# Binder substitutions against a LysR family transcriptional regulator

The target is a LysR family transcriptional regulator from Pseudomonadota.

Target sequence: MGPGKADLLEAIAETGSISAAARQTGMSYRRAWLLMDAMNRSFEQPLVDTATGGKGGGGARITDFGKEVLRRNRSMESLAAETIESQAAEFLKLISKVS

Starting binder sequence: MLTRKEALEVIANRFENILFGSADEEDREMISEALKVLRKEEPQIWKKAKKTLKAHKAGDEKEAYKVFDAMMVSVMKKLREEEENE

This is the structural model for those sequences.
């Protein structure tokens, strides 16, 4: 999942609204909806549920599956960053030694 | 003469500009034309559009965005159905 989709998913979780999430992430409503729809079709279960956003049909809610996908995506980003930092530190030991 | 699909697309692409205060003259004209079509073809979406505009004009932005969200979910679902059936 790309960072733009993860940011949108997080914004939906925070706001409960696709239009609010779109404004928060700097995109049009149509783009936000299409990204959400693509995410829901790309995974085994929907990440966002628009049917539970209220009987008026306006809201959006991150599903429990969506929360897990977001959590794992953020965890993988952190692990990748730690690995890069560790490899950089190991490489720096090869460049020079303090005399 | 906009088709039903074209009217839905106009709402999908332009209607929010009214709420953001960035709608130009073309946006307003296209939205007006789309609403004429939707009054006949999608009366529930048309009702939500009218309610959104009324709330916005009254300065009730919380209500305007709430009804707008409901309208747009309907619009986008119908556009997706059109894509799948083509």
């Amino acid at each position: 999942m790309g960072p733009g989709k993860a940011d949108l998913l997080e914004a939906i979780a925070e706001t409960g609204s696709i239009s609010a999430a779109a404004r928060q992430t700097g995109m049009s409503y149509r783009r936000a909806w299409l990204l959400m729809d693509a995410m829901n079709r790309s995974f085994e279960q929907p990440l966002v549920d628009t049917a539970t956003g209220g009987k008026g049909g306006g809201g959006a809610r991150i599903t429990d599956f969506g929360k897990e996908v977001l959590r794992r995506n953020r965890s993988m980003e952190s692990l990748a960053a730690e690995t890069i930092e560790s490899q950089a530190a190991e490489f720096l030991k090869l460049i020079s030694k303090v005399s | 003469m906009l088709t039903r699909k074209e009217a839905l697309e106009v709402i999908a692409n332009r209607f929010e500009n009214i709420l953001f205060g960035s709608a130009d003259e073309e946006d307003r004209e296209m939205i007006s034309e789309a609403l004429k079509v939707l009054r006949k073809e999608e009366p529930q979406i048309w009702k939500k559009a009218k309610k959104t505009l009324k709330a916005h004009k009254a300065g009730d932005e919380k209500e305007a965005y709430k009804v707008f969200d409901a309208m747009m979910v309907s619009v986008m679902k119908k556009l997706r159905e059109e894509e799948e059936n083509e």

All structures and binding effects described here are predicted by computation, not measured in a laboratory.

## Round 1: E16Y

Q: In the binder's first helix, E16 rests against target S28 and hydrogen-bonds to the backbone of target Y29. What does E16Y do?

A: The variant is expected to be a weaker binder, so the starting design remains the parent sequence. It has no reliably predicted placement on the target. A tyrosine ring probably cannot reproduce the carboxylate's bond to the backbone.

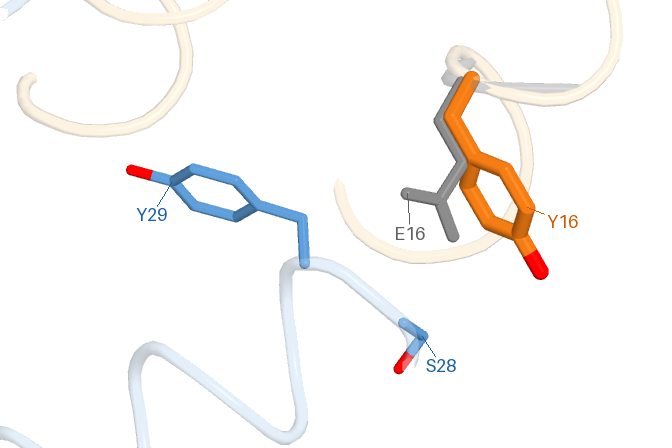
E16Y is overlaid on the parent's pose near target S28 and Y29, with the old side chain gray, the new one orange and target residues blue. Here and below, any dashes link polar atoms that lie close in one sampled model; only those that persist from model to model count as bonds in the text.

## Round 2: R80I

Q: R80, in the binder's fourth helix, forms a salt bridge with target D37 and lies against the similarly charged target R41. How does R80I fare?

A: A weaker binder is expected, and the substitution is dropped. Its bound arrangement is uncertain. Isoleucine removes any repulsion from R41, but losing the charge pair with D37 likely matters more.

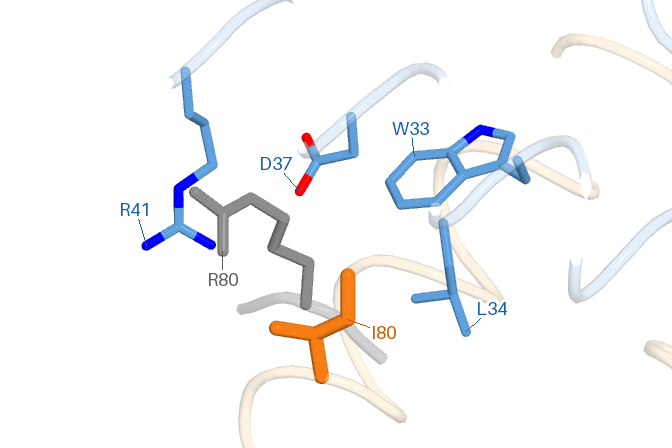
R80I is shown with target W33, L34, D37 and R41.

## Round 3: F20H

Q: F20, in the binder's first helix, leans on target R23. What follows from F20H?

A: This design is expected to be a stronger binder and becomes the parent sequence. H20 still lies against R23, so the contacts do not explain the gain. A smaller, more polar ring may be more comfortable beside a charged arginine.

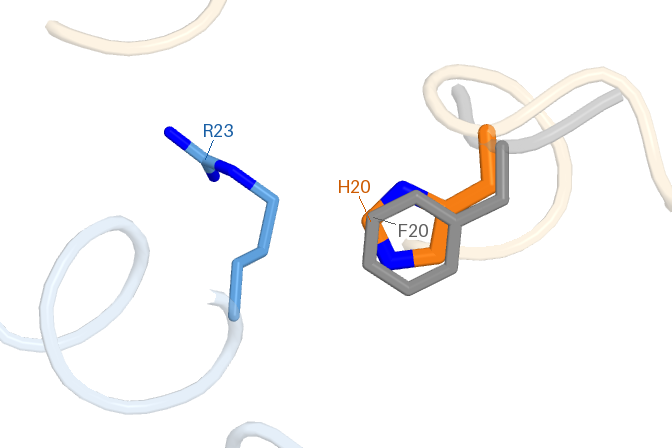
F20H is shown beside target R23.

## Round 4: E9S

Q: In the parent sequence, E9 of the first helix makes a salt bridge with target R30. What is the effect of E9S?

A: It is expected to give a weaker binder, and E9 stays. S9 has no lasting contact with the target. Short and uncharged, serine seems unable to reach or attract the arginine.

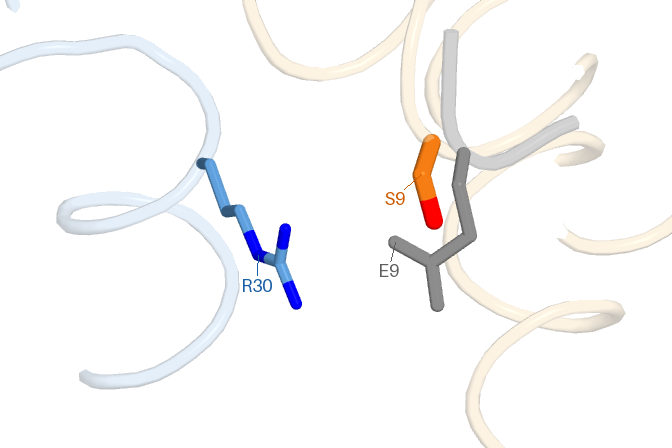
E9S is shown with target R30.

## Round 5: E9W and E16T

Q: Binder E9 pairs with target R30, while E16 hydrogen-bonds to the backbone of target Y29. What happens with E9W and E16T together?

A: The pair is expected to make a much weaker binder and is discarded. No dependable complex emerges. Tryptophan cannot form the salt bridge and threonine may be too short to reach the backbone, though their shares of the loss cannot be separated.

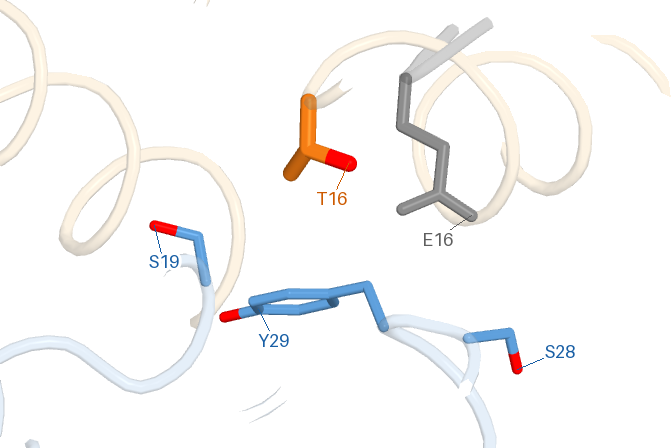
E16T is shown with target S19, S28 and Y29.

## Round 6: D69R

Q: D69, in the binder's fourth helix, hydrogen-bonds to target S17 and S19, including the S19 backbone. How does D69R compare?

A: A much weaker binder is expected, so the parent sequence stands. The prediction cannot settle on a binding position. Aspartate is a compact hydrogen-bond acceptor, and a long, positive donor probably fits this serine cluster poorly.

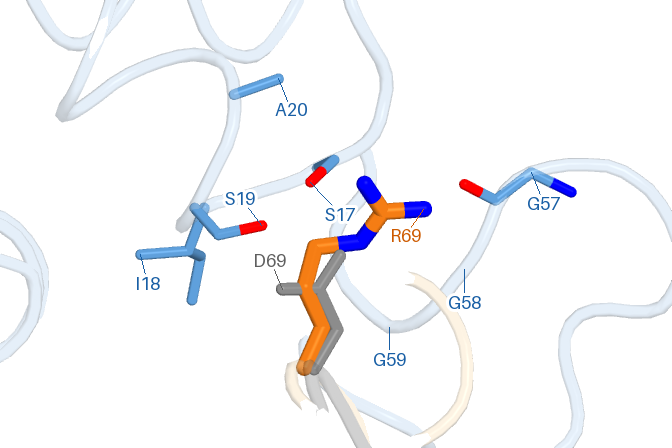
D69R is overlaid on the parent's pose among target S17, I18, S19, A20 and G57 to G59.

## Round 7: Y65G

Q: The ring of Y65, in the binder's fourth helix, sits against target R23. What does Y65G do?

A: The glycine variant is expected to be a much weaker binder and is set aside. How it would dock is unclear. Removing the side chain likely uncovers R23, and glycine's flexibility may also loosen the binder's helix.

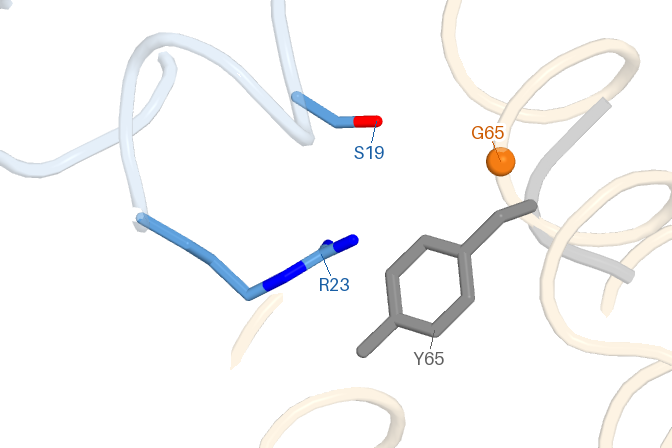
Y65G is shown with target S19 and R23.

## Round 8: F68H

Q: F68, in the binder's fourth helix, nestles against target S19 and Y29. What comes of F68H?

A: The result is expected to be a much weaker binder, and F68 is retained. H68 hydrogen-bonds to S19 and still touches Y29. Binder E16, Y65 and D69 gain contact with target Y29, S19 and S17 respectively, while binder R80 draws away from target R41. The added contacts do not account for the loss; perhaps this site needs a full-sized nonpolar ring and penalizes burying a polar one.

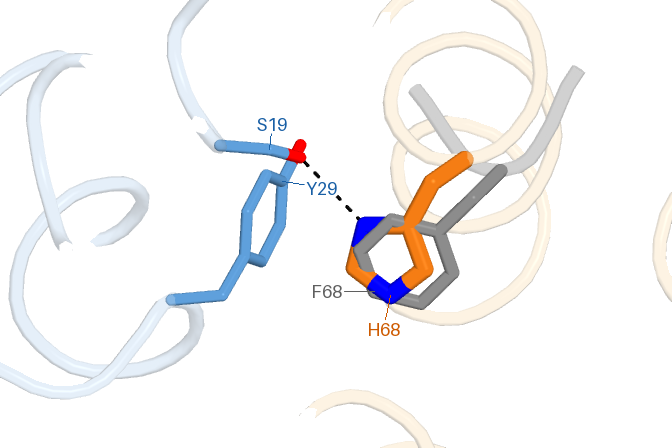
F68H is shown with target S19 and Y29.

## Round 9: E16L

Q: Binder E16 accepts a hydrogen bond from the backbone of target Y29. What is the outcome of E16L?

A: With leucine, the design is expected to be a much weaker binder, and it goes no further. No trustworthy pose is found. Leucine is close to glutamate in size but cannot accept that bond, suggesting that filling the space is not enough.

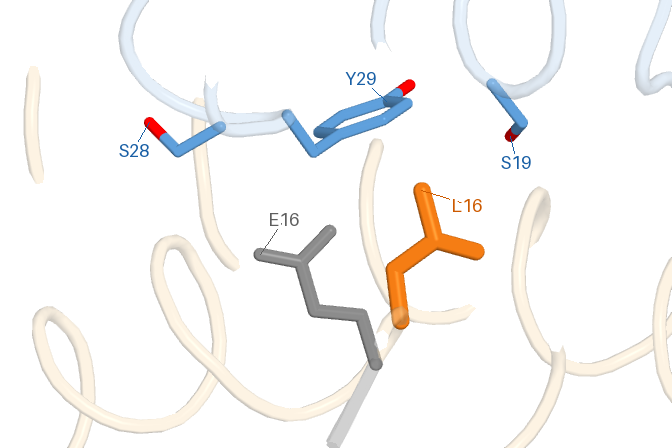
E16L is shown with target S19, S28 and Y29.

## Round 10: Y65W and A70V

Q: In the binder's fourth helix, Y65 touches target R23, and A70 has no consistent target contact. How do Y65W and A70V fare together?

A: The combination is expected to be a stronger binder, and both substitutions enter the parent sequence. W65 covers target S19 as well as R23, while V70 remains without a regular partner. The broader ring is a plausible cause, but this round alone cannot assign the credit.

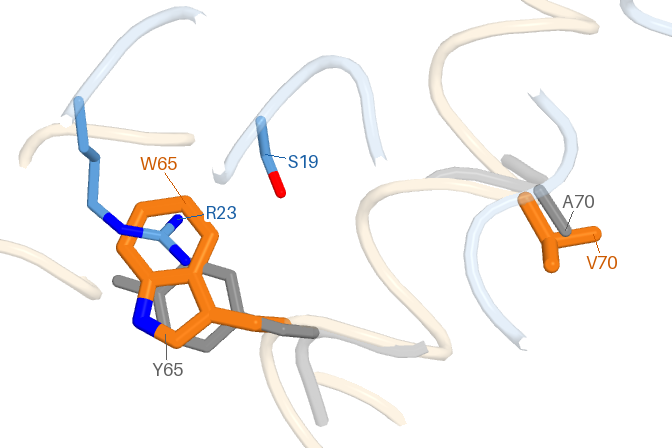
Y65W and A70V are shown with target S19 and R23.

## Round 11: E16Y

Q: In the updated parent sequence, E16 touches target S28 and bonds to the backbone of target Y29. What does E16Y do in this setting?

A: Here a much weaker binder is expected, and E16 is kept. The variant again lacks a reliable placement. The changes made elsewhere apparently do not compensate for losing the backbone bond.

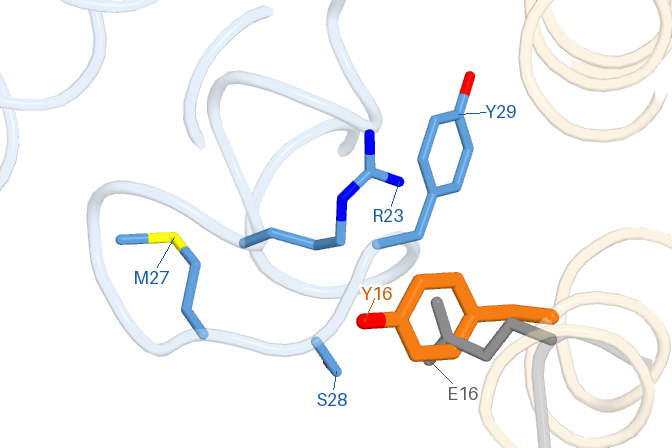
E16Y is shown with target R23, M27, S28 and Y29.

## Round 12: N13D and W65Y

Q: N13, in the binder's first helix, hydrogen-bonds to target R30, and W65 spans target S19 and R23. What follows from N13D with W65Y?

A: This variant is expected to be a weaker binder, and neither substitution is kept. D13 forms a salt bridge with R30, but binder E9 loses its own. Y65 touches only R23, and binder M76 gains contact with target Y29. Since one salt bridge merely replaces another, reduced coverage of S19 may be the cost, though neither substitution is tested alone.

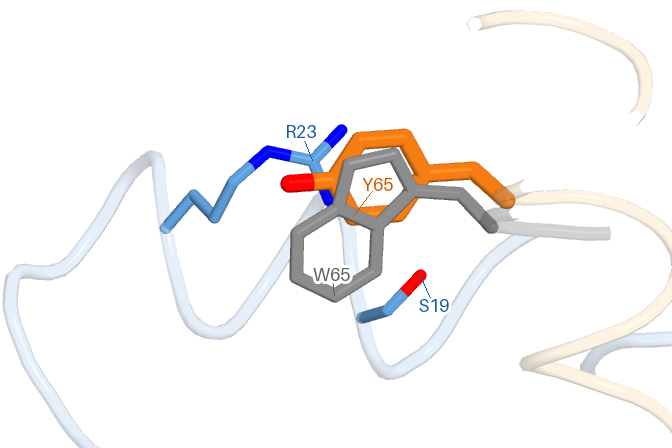
W65Y is shown with target S19 and R23.

## Round 13: E16L

Q: Binder E16 lies along target S28 and hydrogen-bonds to the target Y29 backbone. How does E16L fare with W65 and V70 present?

A: Once more the expectation is a much weaker binder, leaving the parent sequence unchanged. Its docking is unresolved. Tyrosine, threonine and leucine all lack glutamate's carboxylate, which points to a need for that group at this reach.

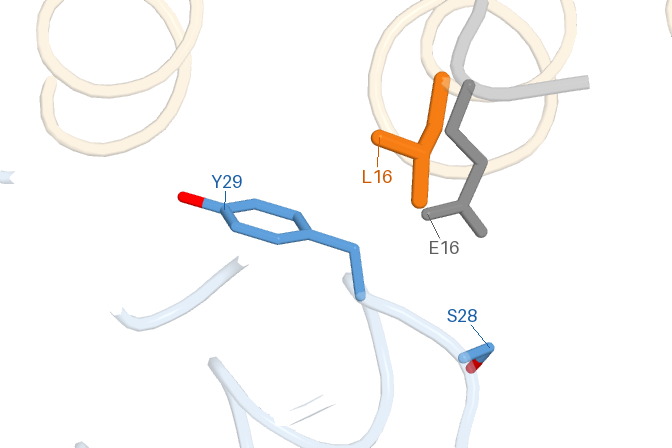
E16L is shown with target S28 and Y29.

## Round 14: V73L

Q: V73, in the binder's fourth helix, only grazes target I18, Y29 and T50. What is the effect of V73L?

A: Leucine is expected to make a stronger binder, and this becomes the parent sequence. L73 settles against target loop residues T50 and G58. Its extra length probably closes a gap that valine leaves open, and leucine also tends to suit helices better.

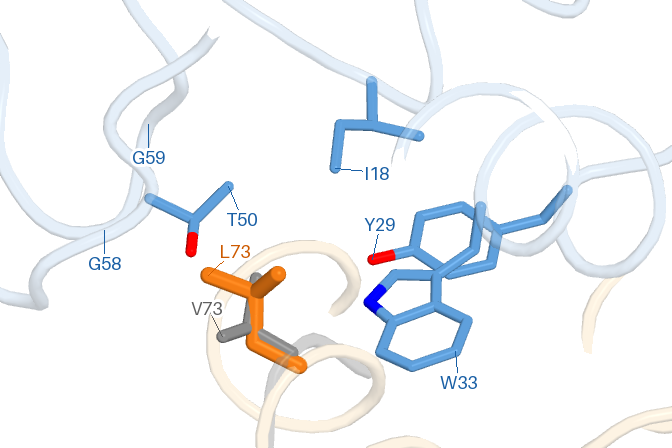
V73L is shown with target I18, Y29, W33, T50, G58 and G59.

## Round 15: F68L and L73I

Q: Binder F68 contacts target S19 and Y29, and L73 contacts target T50 and G58. What happens with F68L and L73I?

A: Together they are expected to yield a much weaker binder, so both are rejected. The complex cannot be modelled with confidence. Both positions stay hydrophobic, so shape likely matters: leucine lacks the flat ring, and isoleucine branches near the backbone as valine does. Either or both could be responsible.

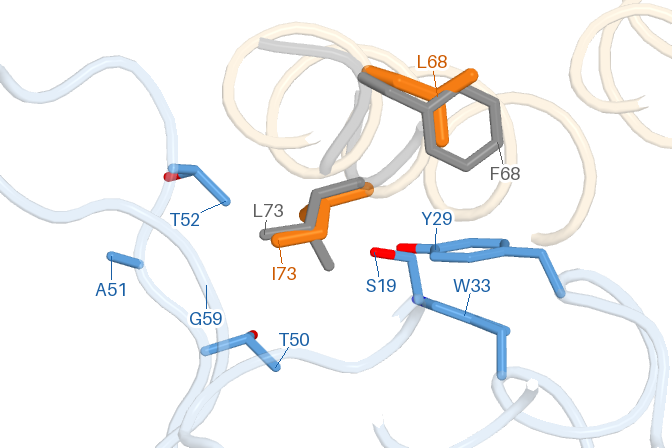
L73I and F68L are shown with target S19, Y29, W33, T50, A51, T52 and G59.

## Round 16: D69S

Q: Binder D69 hydrogen-bonds to target S17 and to both the side chain and backbone of target S19. How does D69S compare?

A: The serine variant is expected to be a much weaker binder and is not carried forward. S69 bonds to S19 and touches target G58, but the bonds to S17 and the S19 backbone disappear. Binder R80 regains contact with target R41, and binder E9 loses its bridge to target R30. A hydroxyl apparently cannot sustain the carboxylate's network.

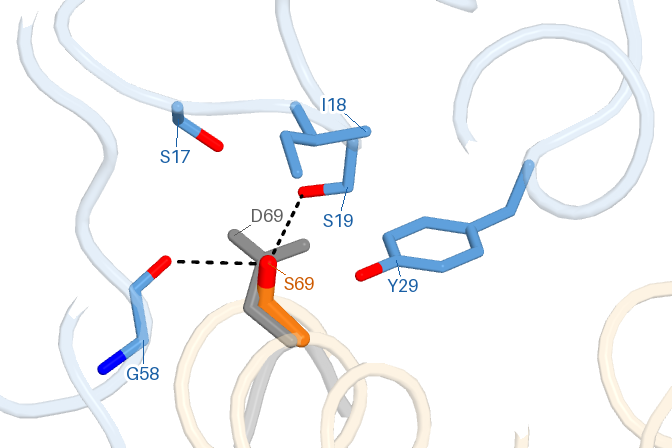
D69S is shown with target S17, I18, S19, Y29 and G58.

## Round 17: W65M

Q: Binder W65 lies across target S19 and R23. What does W65M do?

A: A weaker binder is expected, so W65 remains. M65 just brushes target S17, S19 and A20, while binder H20 gains a hydrogen bond to R23. Taken with the glycine and tyrosine results, this suggests the site favors a broad aromatic face over a thin, flexible chain.

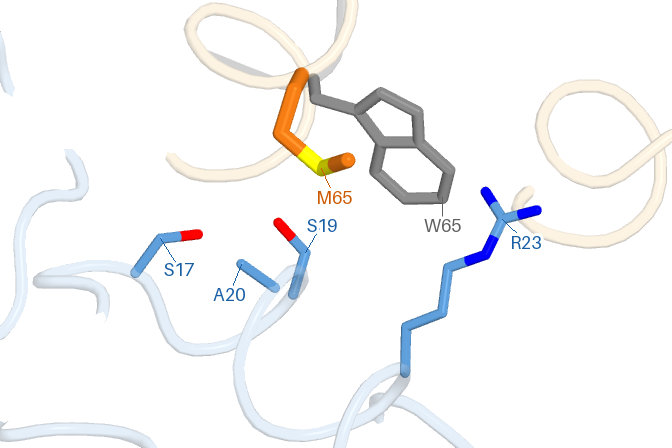
W65M is shown with target S17, S19, A20 and R23.

## Round 18: D69I

Q: Binder D69 sits in a hydrogen-bond network with target S17 and S19. What comes of D69I?

A: This design is expected to be a much weaker binder and is dropped. No convincing bound structure is predicted. Isoleucine's side chain cannot hydrogen-bond, and its result joins those of arginine and serine in implying a need for the compact carboxylate.

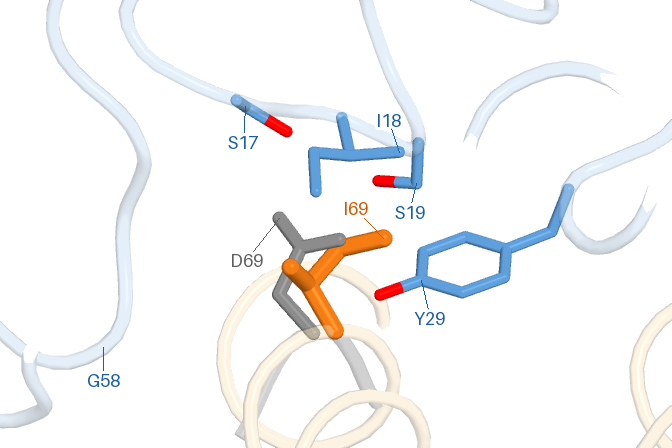
D69I is overlaid on the parent's pose near target S17, I18, S19, Y29 and G58.

## Round 19: N13D and E83D

Q: Binder N13 hydrogen-bonds to target R30, while E83, in the fourth helix, has no persistent target contact. How do N13D and E83D fare?

A: The variant is expected to be about as strong a binder as the parent sequence, which is retained. D83 also stays clear of the target. D13 bridges to R30 and binder E9 lets go, as in round 12, so the acids may simply trade one partner. This makes W65Y the likelier source of that earlier loss.

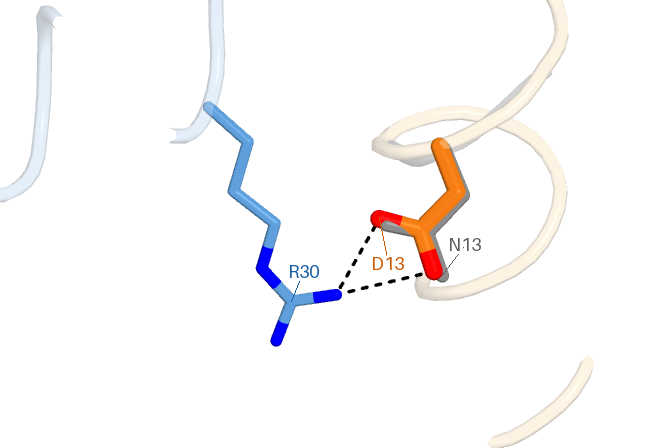
N13D is shown with target R30.

## What this target wants from a binder

The best design carries F20H, Y65W, A70V and V73L. It has a confidently modelled interface and is expected to be a much stronger binder than the starting design.

Final binder sequence: MLTRKEALEVIANRFENILHGSADEEDREMISEALKVLRKEEPQIWKKAKKTLKAHKAGDEKEAWKVFDVMMLSVMKKLREEEENE

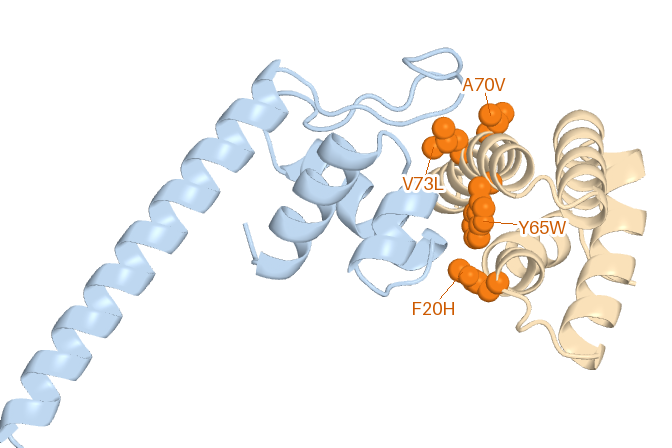
The final complex shows the target in pale blue, the binder in pale orange and the side chains that differ from the start as orange spheres.

The predictions favor carboxylates at binder positions 16 and 69: glutamate reaching the target Y29 backbone, and aspartate bonding to target S17 and S19. Charge pairs add support, with binder E9 meeting target R30 and binder R80 meeting target D37. Binder N13 also bonds to R30, and an extra acid there shows no predicted benefit.

For packing, the predictions favor tryptophan at binder position 65 over target S19 and R23, phenylalanine at 68 against S19 and Y29, and leucine at 73 against T50 and G58. Histidine is preferred to phenylalanine at 20, beside R23. In the final model, binder V70 touches target G58, M72 touches Y29, and M76 touches R30 and W33, although none of these is tested alone.

The predictions argue against replacing E16 or D69, removing the charges at 9 or 80, shrinking the ring at 65, or making 68 polar. Even substitutions that stay hydrophobic, such as F68L with L73I, can be costly when they alter the shape presented to the target.